# An antibody Fv against a DUF4327 family protein

The starting design was an antibody Fv seated on a largely helical surface of its target, a DUF4327 family protein from Oscillatoriophycideae.

Target sequence: MKSTQYSLTVIQAQVYQLVHEGIVSREQRIYTLWKHMSAWEWCRIEQELEKSNFLLRDCIGDLIGWEG

Starting design: VH: EVQLLESGGGLVQPGGSLRLSCGASGFTVSNYGMSWVRQAPQKGLEWVSGIYPYLGTTNYADSVKGRFTISRDNSRNTVYLQMNSLRAEDTAIYYCAKDIHLDLENLGQPDDSPWGQGTLVTVSS VL: DIVMTQSPDSLAVSLGERATINCKSSQSLLYSRYNINFLAWYQQKPGQPPKVLISWASTRASGVPDRFSGSGSGTDFTLTINSLQAEDVAVYFCQQYYAQPFTFGQGTRLEIK

The two are predicted to dock like this:
């Protein structure tokens, strides 16, 4: 109902799965994720990432960790 | 050339089940959000269910949650709606639609979001 | 859920005149970072599926004549048909896609006076 749709932890899990499936890589920029999201989804994710002090130009590895 | 074609509608008794199919051509369904929207004469247009691009997370209107299941078969480029425990109030034309897409490289450009022709579901004793 | 309310429920307009349909949402549809509104307008003729006319509040879909225009932001939106043509007789719906469940206005029936 409130605030639970797109917590940082949920976003990190989704992005980790995208990396695991080879759709994106840790070296790519966070903003490339929009290509794999619905409009509704991307705007929510972007707001939460900003709140959590991630920049869209940071690497995906900064978001989910660089170590496998 | 971008087309959606629904099938699987029909007459069914309350408590029964139907599976609707939505075959797509001209685009890859897994790259976009896809929705089922129904239209009953008395209630207008009601979003029923959606499936997210890629990872395929699903969501449902409260009126159908627990009874309907949306799914996608990427090899057939097809979206499905499994409808169980049907009720008279589920009677409607069911449309499959491609969700409006946000393209950050072309903000403000049109994204034609096709709807299929619809398939009639009638739930009646 | 976001409630979409259209006005009027029906209207009749003479050929060549302007038709105006209003839509109000119960919460803002504006995503200010990109200055976009998650609002679409649909046209539905008898026996046909709805067809997108306008997306993002003001962007005409491909092939839609320029006599159709959308305006507004936040919670108040307007569809304007300048110089009404006979083929514009239809029911018009607004729709928000800001949050699921996506919701539609009740529709506005447009007829020739």
């Amino acid at each position: 109902m409130k605030s639970t749709q797109y917590s940082l932890t949920v976003i990190q899990a989704q992005v980790y799965q995208l990396v695991h499936e080879g759709i994106v890589s840790r070296e790519q920029r966070i903003y490339t994720l929009w290509k794999h999201m619905s409009a509704w989804e991307w705007c929510r994710i972007e707001q939460e990432l900003e709140k959590s002090n991630f920049l869209l130009r940071d690497c995906i590895g900064d978001l989910i960790g660089w170590e496998g | 050339e971008v087309q959606l074609l629904e099938s699987g509608g029909g007459l069914v008794q309350p408590g029964g089940s139907l599976r609707l199919s939505c075959g797509a051509s001209g685009f890859t369904v897994s790259n976009y959000g896809m929705s089922w929207v129904r239209q009953a004469p008395q209630k207008g247009l009601e979003w029923v269910s959606g499936i997210y691009p890629y990872l395929g997370t699903t969501n449902y209107a409260d009126s159908v949650k627990g009874r309907f299941t949306i799914s996608r078969d990427n090899s057939r480029n097809t979206v499905y709606l499994q409808m169980n425990s049907l009720r008279a109030e589920d009677t409607a034309i069911y449309y499959c639609a491609k969700d409006i897409h946000l393209d950050l490289e072309n903000l403000g450009q049109p994204d034609d979001s096709p709807w299929g022709q619809g398939t009639l579901v009638t739930v009646s004793s | 859920d976001i409630v979409m309310t259209q006005s009027p429920d029906s209207l009749a307009v003479s050929l060549g005149e302007r038709a105006t349909i209003n839509c109000k949402s119960s919460q803002s549809l504006l995503y200010s970072r990109y200055n976009i509104n998650f609002l679409a307008w649909y046209q539905q003729k008898p026996g046909q599926p709805p067809k997108v006319l306008i997306s993002w509040a003001s962007t005409r879909a491909s092939g839609v004549p320029d006599r159709f225009s959308g305006s507004g932001s936040g919670t108040d939106f307007t569809l304007t048909i300048n110089s009404l043509q006979a083929e514009d007789v239809a029911v018009y719906f607004c729709q928000q896609y800001y949050a699921q469940p996506f919701t539609f206005g009740q529709g506005t029936r447009l007829e020739i006076k």

The binder's heavy and light chains are marked HC and LC, and each is numbered sequentially rather than by an antibody convention. Every structure described, and every gain, loss or tie, was computed rather than measured.

The HC covered one side of the site. In its second hypervariable loop, CDR-H2, Tyr52 lay against target Trp40 and Glu41, while the following residues reached across to target Gln14, Gln17 and Leu18. CDR-H3 gathered around target Trp34 and also met Lys35, Ala39 and Trp42. The LC followed the target helix from Ala39 to Glu50, with LC Arg33 forming salt bridges to target Glu46 and Glu50.

Each step made one mutation in the incumbent, the best design so far, and was judged against it.

## 1. LC tyrosine 31 to leucine

LC Tyr31, in CDR-L1, rested against target Cys43 and Gln47 and hydrogen-bonded to Glu46. With leucine in its place, the design ranked far lower and the incumbent stayed. The variant could not be placed reliably on the target. Leucine is hydrophobic but has neither a flat ring nor a hydrogen-bond donor, and either loss may have mattered.

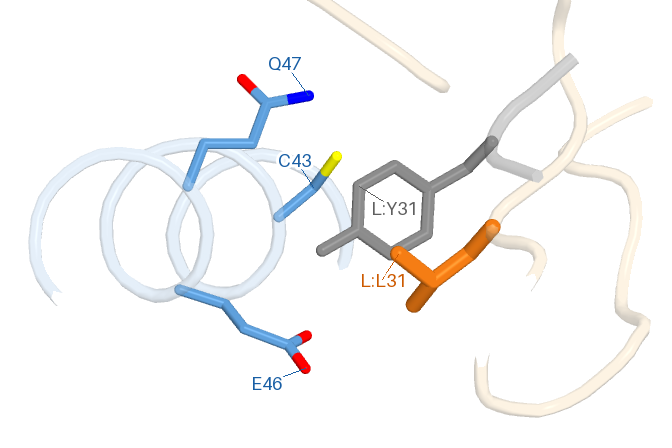
LC tyrosine 31 (gray, the old side chain) to leucine (orange, the new one), with target Cys43, Glu46 and Gln47 in blue. Throughout, dashed lines are the polar contacts of just the one model drawn; the text goes by what most predictions agree on, which may be fewer bonds.

## 2. LC tyrosine 34 to phenylalanine

In the same loop, LC Tyr34 hydrogen-bonded to target Trp42 and Glu46. Mutation to phenylalanine was predicted to diminish binding sharply, and no dependable pose emerged. Because the two side chains differ only by a hydroxyl, that group and its polar contacts were probably important in anchoring the starting design.

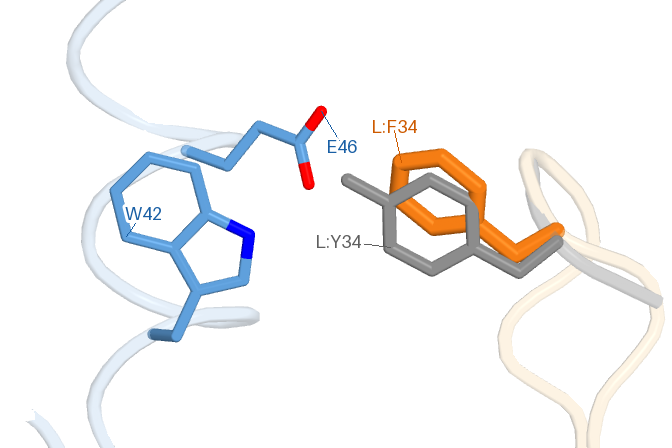
LC tyrosine 34 to phenylalanine, laid onto the earlier design's pose, beside target Trp42 and Glu46.

## 3. HC leucine 104 to methionine

HC Leu104, in CDR-H3, lay against the rings of target Trp34 and Trp42. When it became methionine, the modelled interaction got much weaker, leaving the arrangement of the complex uncertain. Methionine is similarly nonpolar but longer, unbranched and more flexible, which suggested that hydrophobicity alone was not enough here.

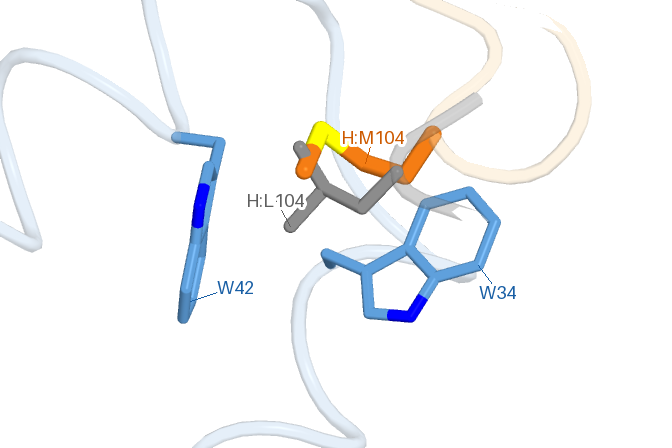
HC leucine 104 to methionine, with target Trp34 and Trp42.

## 4. HC leucine 102 to threonine

This step put threonine in place of HC Leu102, the CDR-H3 residue covering target Ala39. The variant ranked far below the incumbent and had no trustworthy pose. An alanine methyl offers only nonpolar contact, so a shorter side chain carrying a hydroxyl was plausibly a poor partner.

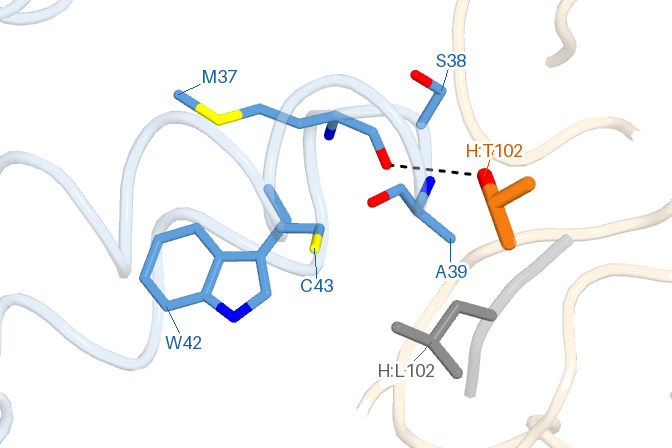
HC leucine 102 to threonine, near target Met37, Ser38, Ala39, Trp42 and Cys43.

## 5. LC tyrosine 97 to aspartate

LC Tyr97, in CDR-L3, only grazed target Trp40. Replacing it with aspartate made the modelled interaction far weaker, with no well-defined placement. So slight an original contact did not explain the loss. The ring may have supported the surrounding binder loops, a role that a small, charged residue would fill badly.

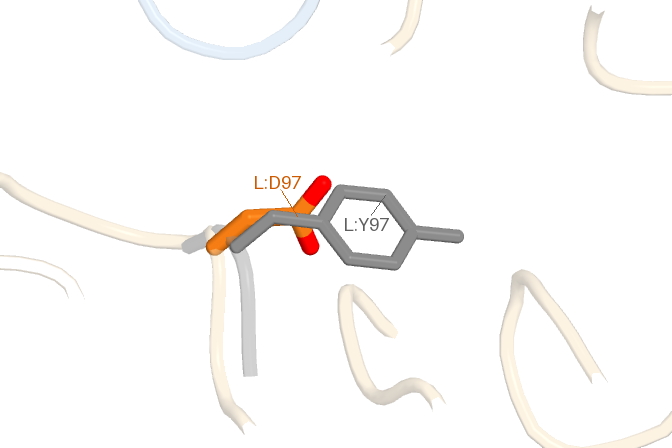
LC tyrosine 97 to aspartate, with no target residue close enough to be drawn.

## 6. HC leucine 102 to isoleucine

HC Leu102, still in contact with target Ala39, was next exchanged for its isomer, isoleucine. The design ranked lower, though the fall was less severe than with threonine. Its contacts could not be assigned with confidence. Both replacements branch close to the backbone, which may have spoiled the fit, while isoleucine at least preserved the nonpolar bulk.

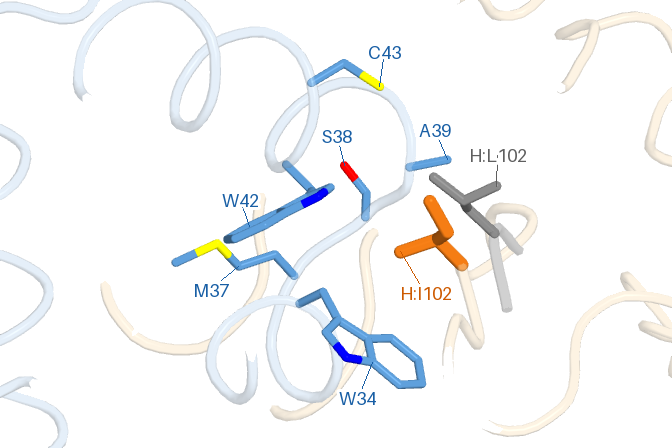
HC leucine 102 to isoleucine, among target residues including Trp34, Ala39 and Trp42.

## 7. LC tyrosine 31 to glutamine

Glutamine replaced LC Tyr31, the partner of target Cys43, Glu46 and Gln47. Predicted binding diminished greatly, and the Fv found no convincing position. An amide can donate hydrogen bonds, so the result hinted that a donor on a flexible side chain could not stand in for one on an aromatic ring.

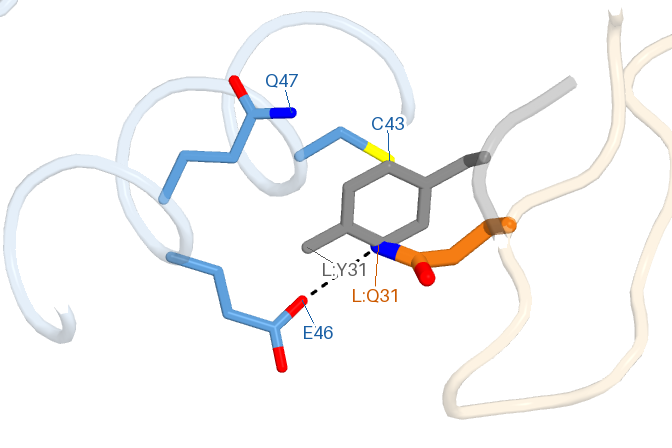
LC tyrosine 31 to glutamine, facing target Cys43, Glu46 and Gln47.

## 8. HC leucine 104 to asparagine

HC Leu104, against target Trp34 and Trp42, was mutated to asparagine. A much weaker modelled interaction followed, without a reliable structure for the complex. Asparagine roughly copies leucine's branched outline but is polar, and it probably gained too little from the tryptophan rings to repay the cost of leaving water.

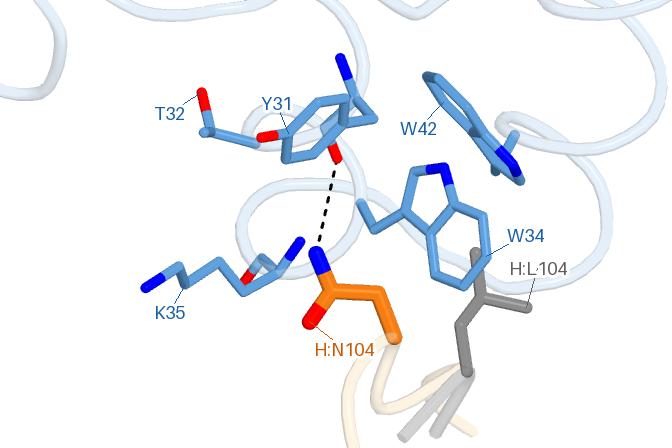
HC leucine 104 to asparagine, with target residues including Trp34, Lys35 and Trp42.

## 9. HC leucine 104 to arginine

Arginine was then placed where HC Leu104 met the same target tryptophans. This variant ranked far lower, so the starting design remained the incumbent. The pose was too uncertain to interpret. Arginine can stack on aromatic rings, but its length and charge apparently did not suit this spot, which lay near the positive target Lys35.

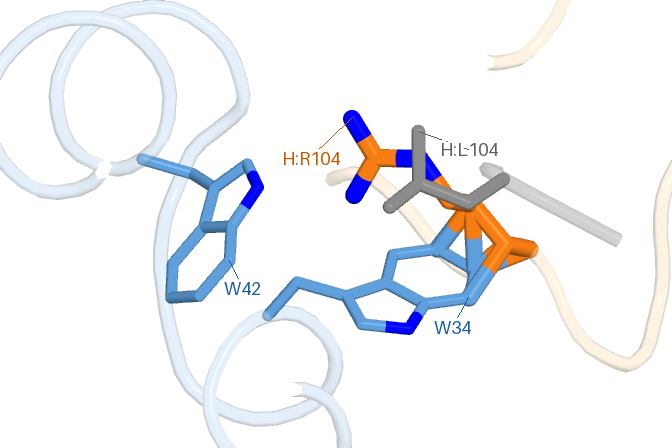
HC leucine 104 to arginine, beside target Trp34 and Trp42.

## 10. LC tyrosine 31 to tryptophan

LC Tyr31, touching target Cys43 and Gln47 and hydrogen-bonded to Glu46, became tryptophan. The mutation was predicted to boost binding, and it was carried forward in a new incumbent.

LC Trp31 lay against target Trp42 and Cys43, without the former Gln47 contact or, in this model, the bond to Glu46. Elsewhere, target Trp42 lost its contact with HC Leu104 and its hydrogen bond to LC Tyr34. The broader ring seemed to outweigh these losses. Together with the leucine and glutamine results, this pointed to aromatic surface as the main requirement at the position.

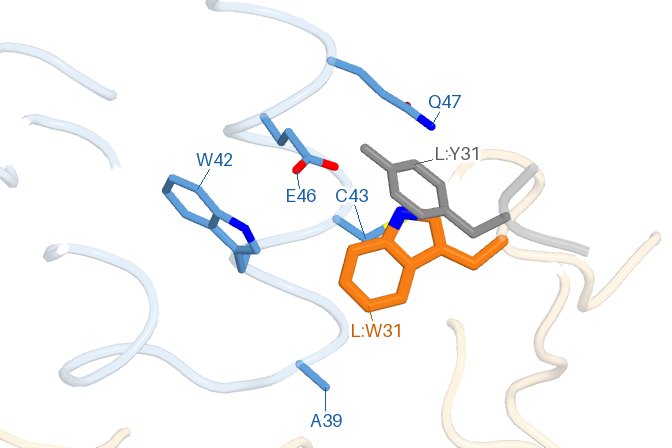
LC tyrosine 31 to tryptophan, with target Ala39, Trp42, Cys43, Glu46 and Gln47.

## 11. LC glutamine 100 to proline

In the new incumbent, LC Gln100 of CDR-L3 leaned on target Trp40. With proline there, the modelled interaction got much stronger. This design, carrying both LC Trp31 and LC Pro100, became the incumbent.

Proline also lay against target Trp40, while LC Tyr34 lost its hydrogen bond to target Glu46, so the contacts alone did not account for the gain. Proline restricts the backbone, and its ring sits well on aromatic faces. It may have held the loop in a shape suited to the tryptophan.

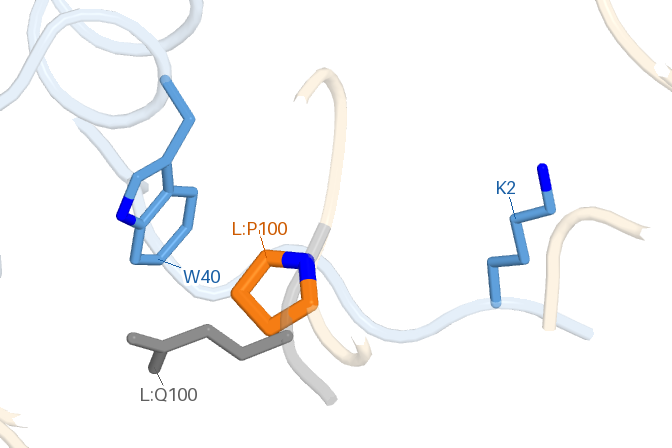
LC glutamine 100 to proline, with target Lys2 and Trp40.

## 12. LC tyrosine 97 to phenylalanine

LC Tyr97, in marginal contact with target Trp40, was trimmed to phenylalanine. The variant ranked about level with the incumbent and was not adopted. The ring still only brushed Trp40. HC Leu102 gained contact with target Trp34 and Trp42, and LC Tyr34 regained its bond to target Glu46, but LC Phe38 parted from target Trp40. Set beside the aspartate result, this suggested that the ring mattered more than its hydroxyl.

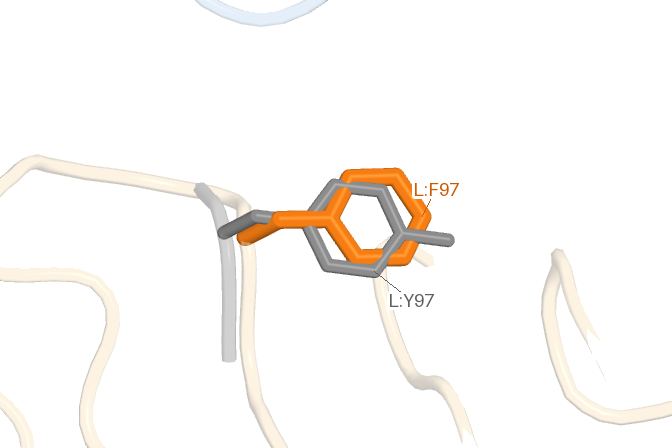
LC tyrosine 97 to phenylalanine, with no target residue near enough to appear.

## 13. HC asparagine 59 to phenylalanine

HC Asn59, in CDR-H2, scarcely reached target Trp40. Enlarging it to phenylalanine was predicted to diminish binding severely. The new ring did settle against Trp40, and hydrogen bonds appeared from HC Tyr52 to target Tyr6 and from LC Tyr34 to target Glu46. These added contacts left the decline unexplained, although extra bulk may have disturbed the fit around an already well-surrounded tryptophan.

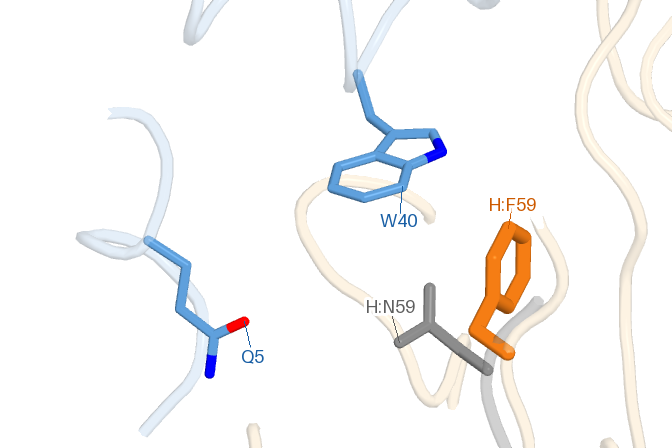
HC asparagine 59 to phenylalanine, near target Gln5 and Trp40.

## 14. LC alanine 99 to serine

LC Ala99, in CDR-L3, by now made only glancing contact with target Arg44. Mutation to serine left the modelled interaction essentially unchanged, and the incumbent was kept. Serine touched Arg44 just as lightly, so its small hydroxyl appeared to be tolerated without finding a useful partner.

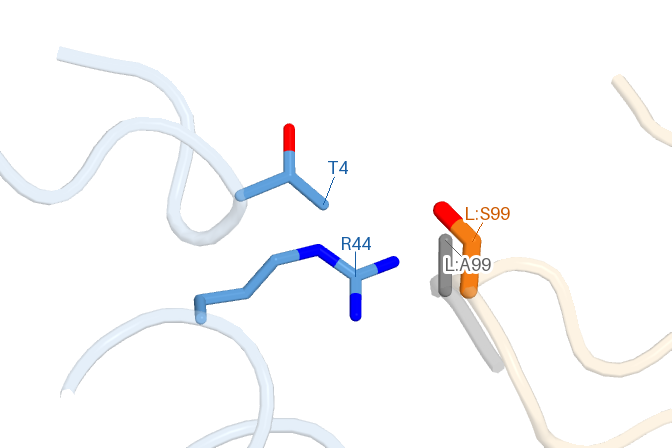
LC alanine 99 to serine, with target Thr4 and Arg44.

## 15. HC leucine 104 to isoleucine

Isoleucine replaced HC Leu104, which in the incumbent rested on target Trp34. The design ranked about the same, and leucine was retained. Isoleucine kept that contact, and HC Asp103 joined it against Trp34, while the salt bridge between HC Glu105 and target Lys35 was lost. A branched hydrocarbon seemed to be what the position needed, though methionine, asparagine and arginine had been tested only in the starting design.

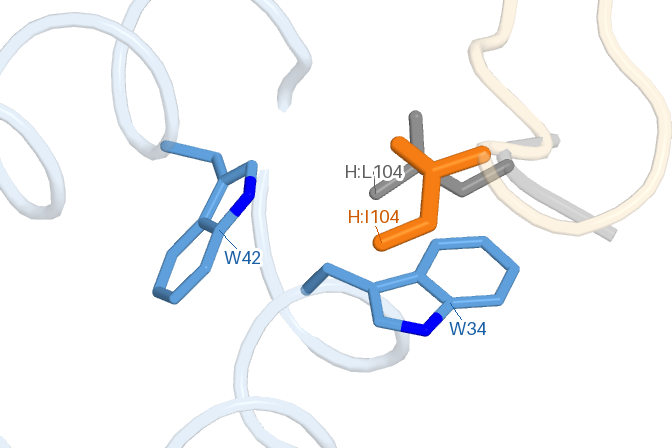
HC leucine 104 to isoleucine, next to target Trp34 and Trp42.

## 16. LC tryptophan 31 to leucine

In the incumbent, LC Trp31 covered target Trp42 and Cys43 and also hydrogen-bonded to Glu46. Changing it to leucine made the modelled interaction much weaker. Leucine merely skimmed target Cys43, Glu46 and Gln47. In addition, LC Phe38 lost contact with target Trp40, and LC Trp56 with target Ala39. The large ring thus appeared to help seat its LC neighbours as well as make contacts of its own.

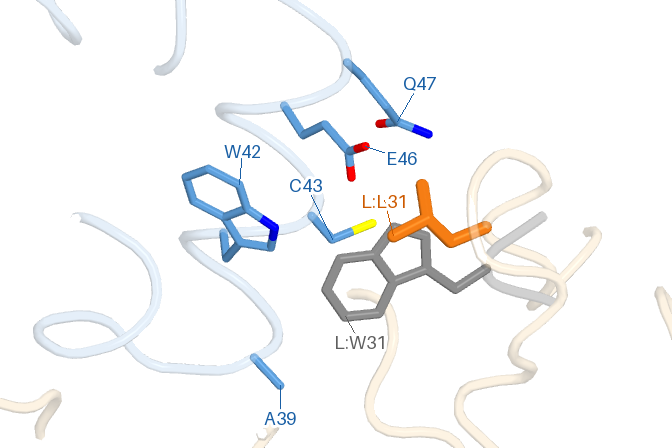
LC tryptophan 31 to leucine, with target Ala39, Trp42, Cys43, Glu46 and Gln47.

## 17. LC proline 100 to phenylalanine

LC Pro100, lying against target Trp40, was mutated to phenylalanine. The result ranked far lower. Phenylalanine still met Trp40, and hydrogen bonds formed between the LC Tyr98 backbone and that residue and between HC Lys65 and the backbone of target Met1. However, HC Tyr52 and LC Phe38 both lost their packing on the tryptophan. The larger side chain may have displaced them, while also giving up proline's restraint on the loop.

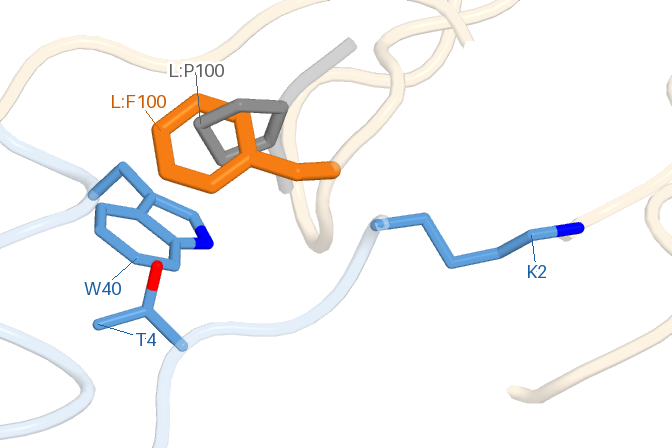
LC proline 100 to phenylalanine, near target Lys2, Thr4 and Trp40.

## 18. HC glutamate 105 to methionine

HC Glu105, in CDR-H3, lay along target Trp34 and formed a salt bridge with Lys35. Methionine in its place was predicted to diminish binding greatly, and no credible pose was found. Loss of the negative charge was a likely cause. The salt bridge had vanished at little cost in step 15, however, so glutamate may also have contributed through longer-range attraction or loop shape.

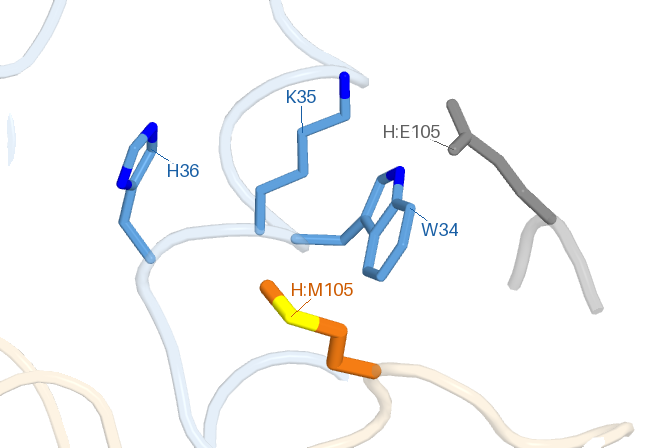
HC glutamate 105 to methionine, laid onto the earlier design's pose, with target Trp34, Lys35 and His36.

## The final design

The best design was the incumbent from step 11, combining LC tyrosine 31 to tryptophan with LC glutamine 100 to proline. It ranked far higher than the start, and its interface was predicted with confidence.

Final sequence: VH: EVQLLESGGGLVQPGGSLRLSCGASGFTVSNYGMSWVRQAPQKGLEWVSGIYPYLGTTNYADSVKGRFTISRDNSRNTVYLQMNSLRAEDTAIYYCAKDIHLDLENLGQPDDSPWGQGTLVTVSS VL: DIVMTQSPDSLAVSLGERATINCKSSQSLLWSRYNINFLAWYQQKPGQPPKVLISWASTRASGVPDRFSGSGSGTDFTLTINSLQAEDVAVYFCQQYYAPPFTFGQGTRLEIK

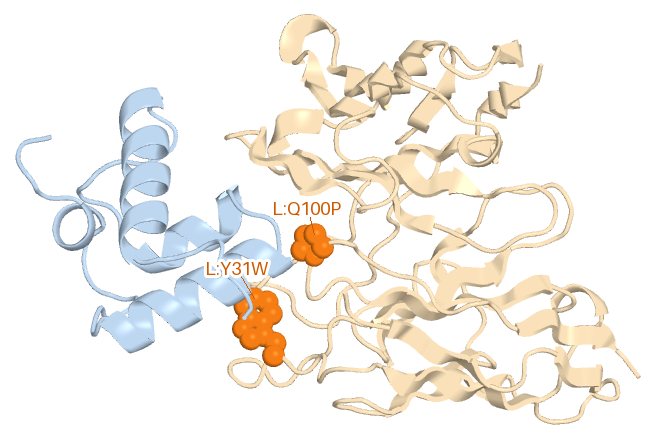
The whole final complex, with the target pale blue, the binder pale orange and the side chains that differ from the start as orange spheres.

## What the target asked of a binder

The predictions favored close-fitting rings and branched hydrocarbons around target Trp34, Trp40 and Trp42. At LC 31 they favored an aromatic residue, with tryptophan ahead of tyrosine. At LC 100 they favored proline, which shared target Trp40 with HC Tyr52, LC Phe38 and LC Phe102. Leucine was the best residue tried at HC 102, leucine or isoleucine served at HC 104, and tyrosine or phenylalanine served at LC 97.

Among polar groups, the predictions favored keeping glutamate at HC 105, opposite target Lys35, and the hydroxyl of LC Tyr34, which hydrogen-bonded to target Trp42 in the final model. The salt bridges from LC Arg33 to target Glu46 and Glu50 persisted, though no mutation tested them.

The choices to avoid were nonaromatic residues at LC 31, aspartate at LC 97, branching next to the backbone at HC 102, polar or long flexible side chains at HC 104, and methionine at HC 105. Phenylalanine at HC 59 or LC 100 was also strongly disfavored even though it reached target Trp40, where the predictions preferred a compact, rigid proline to another aromatic ring.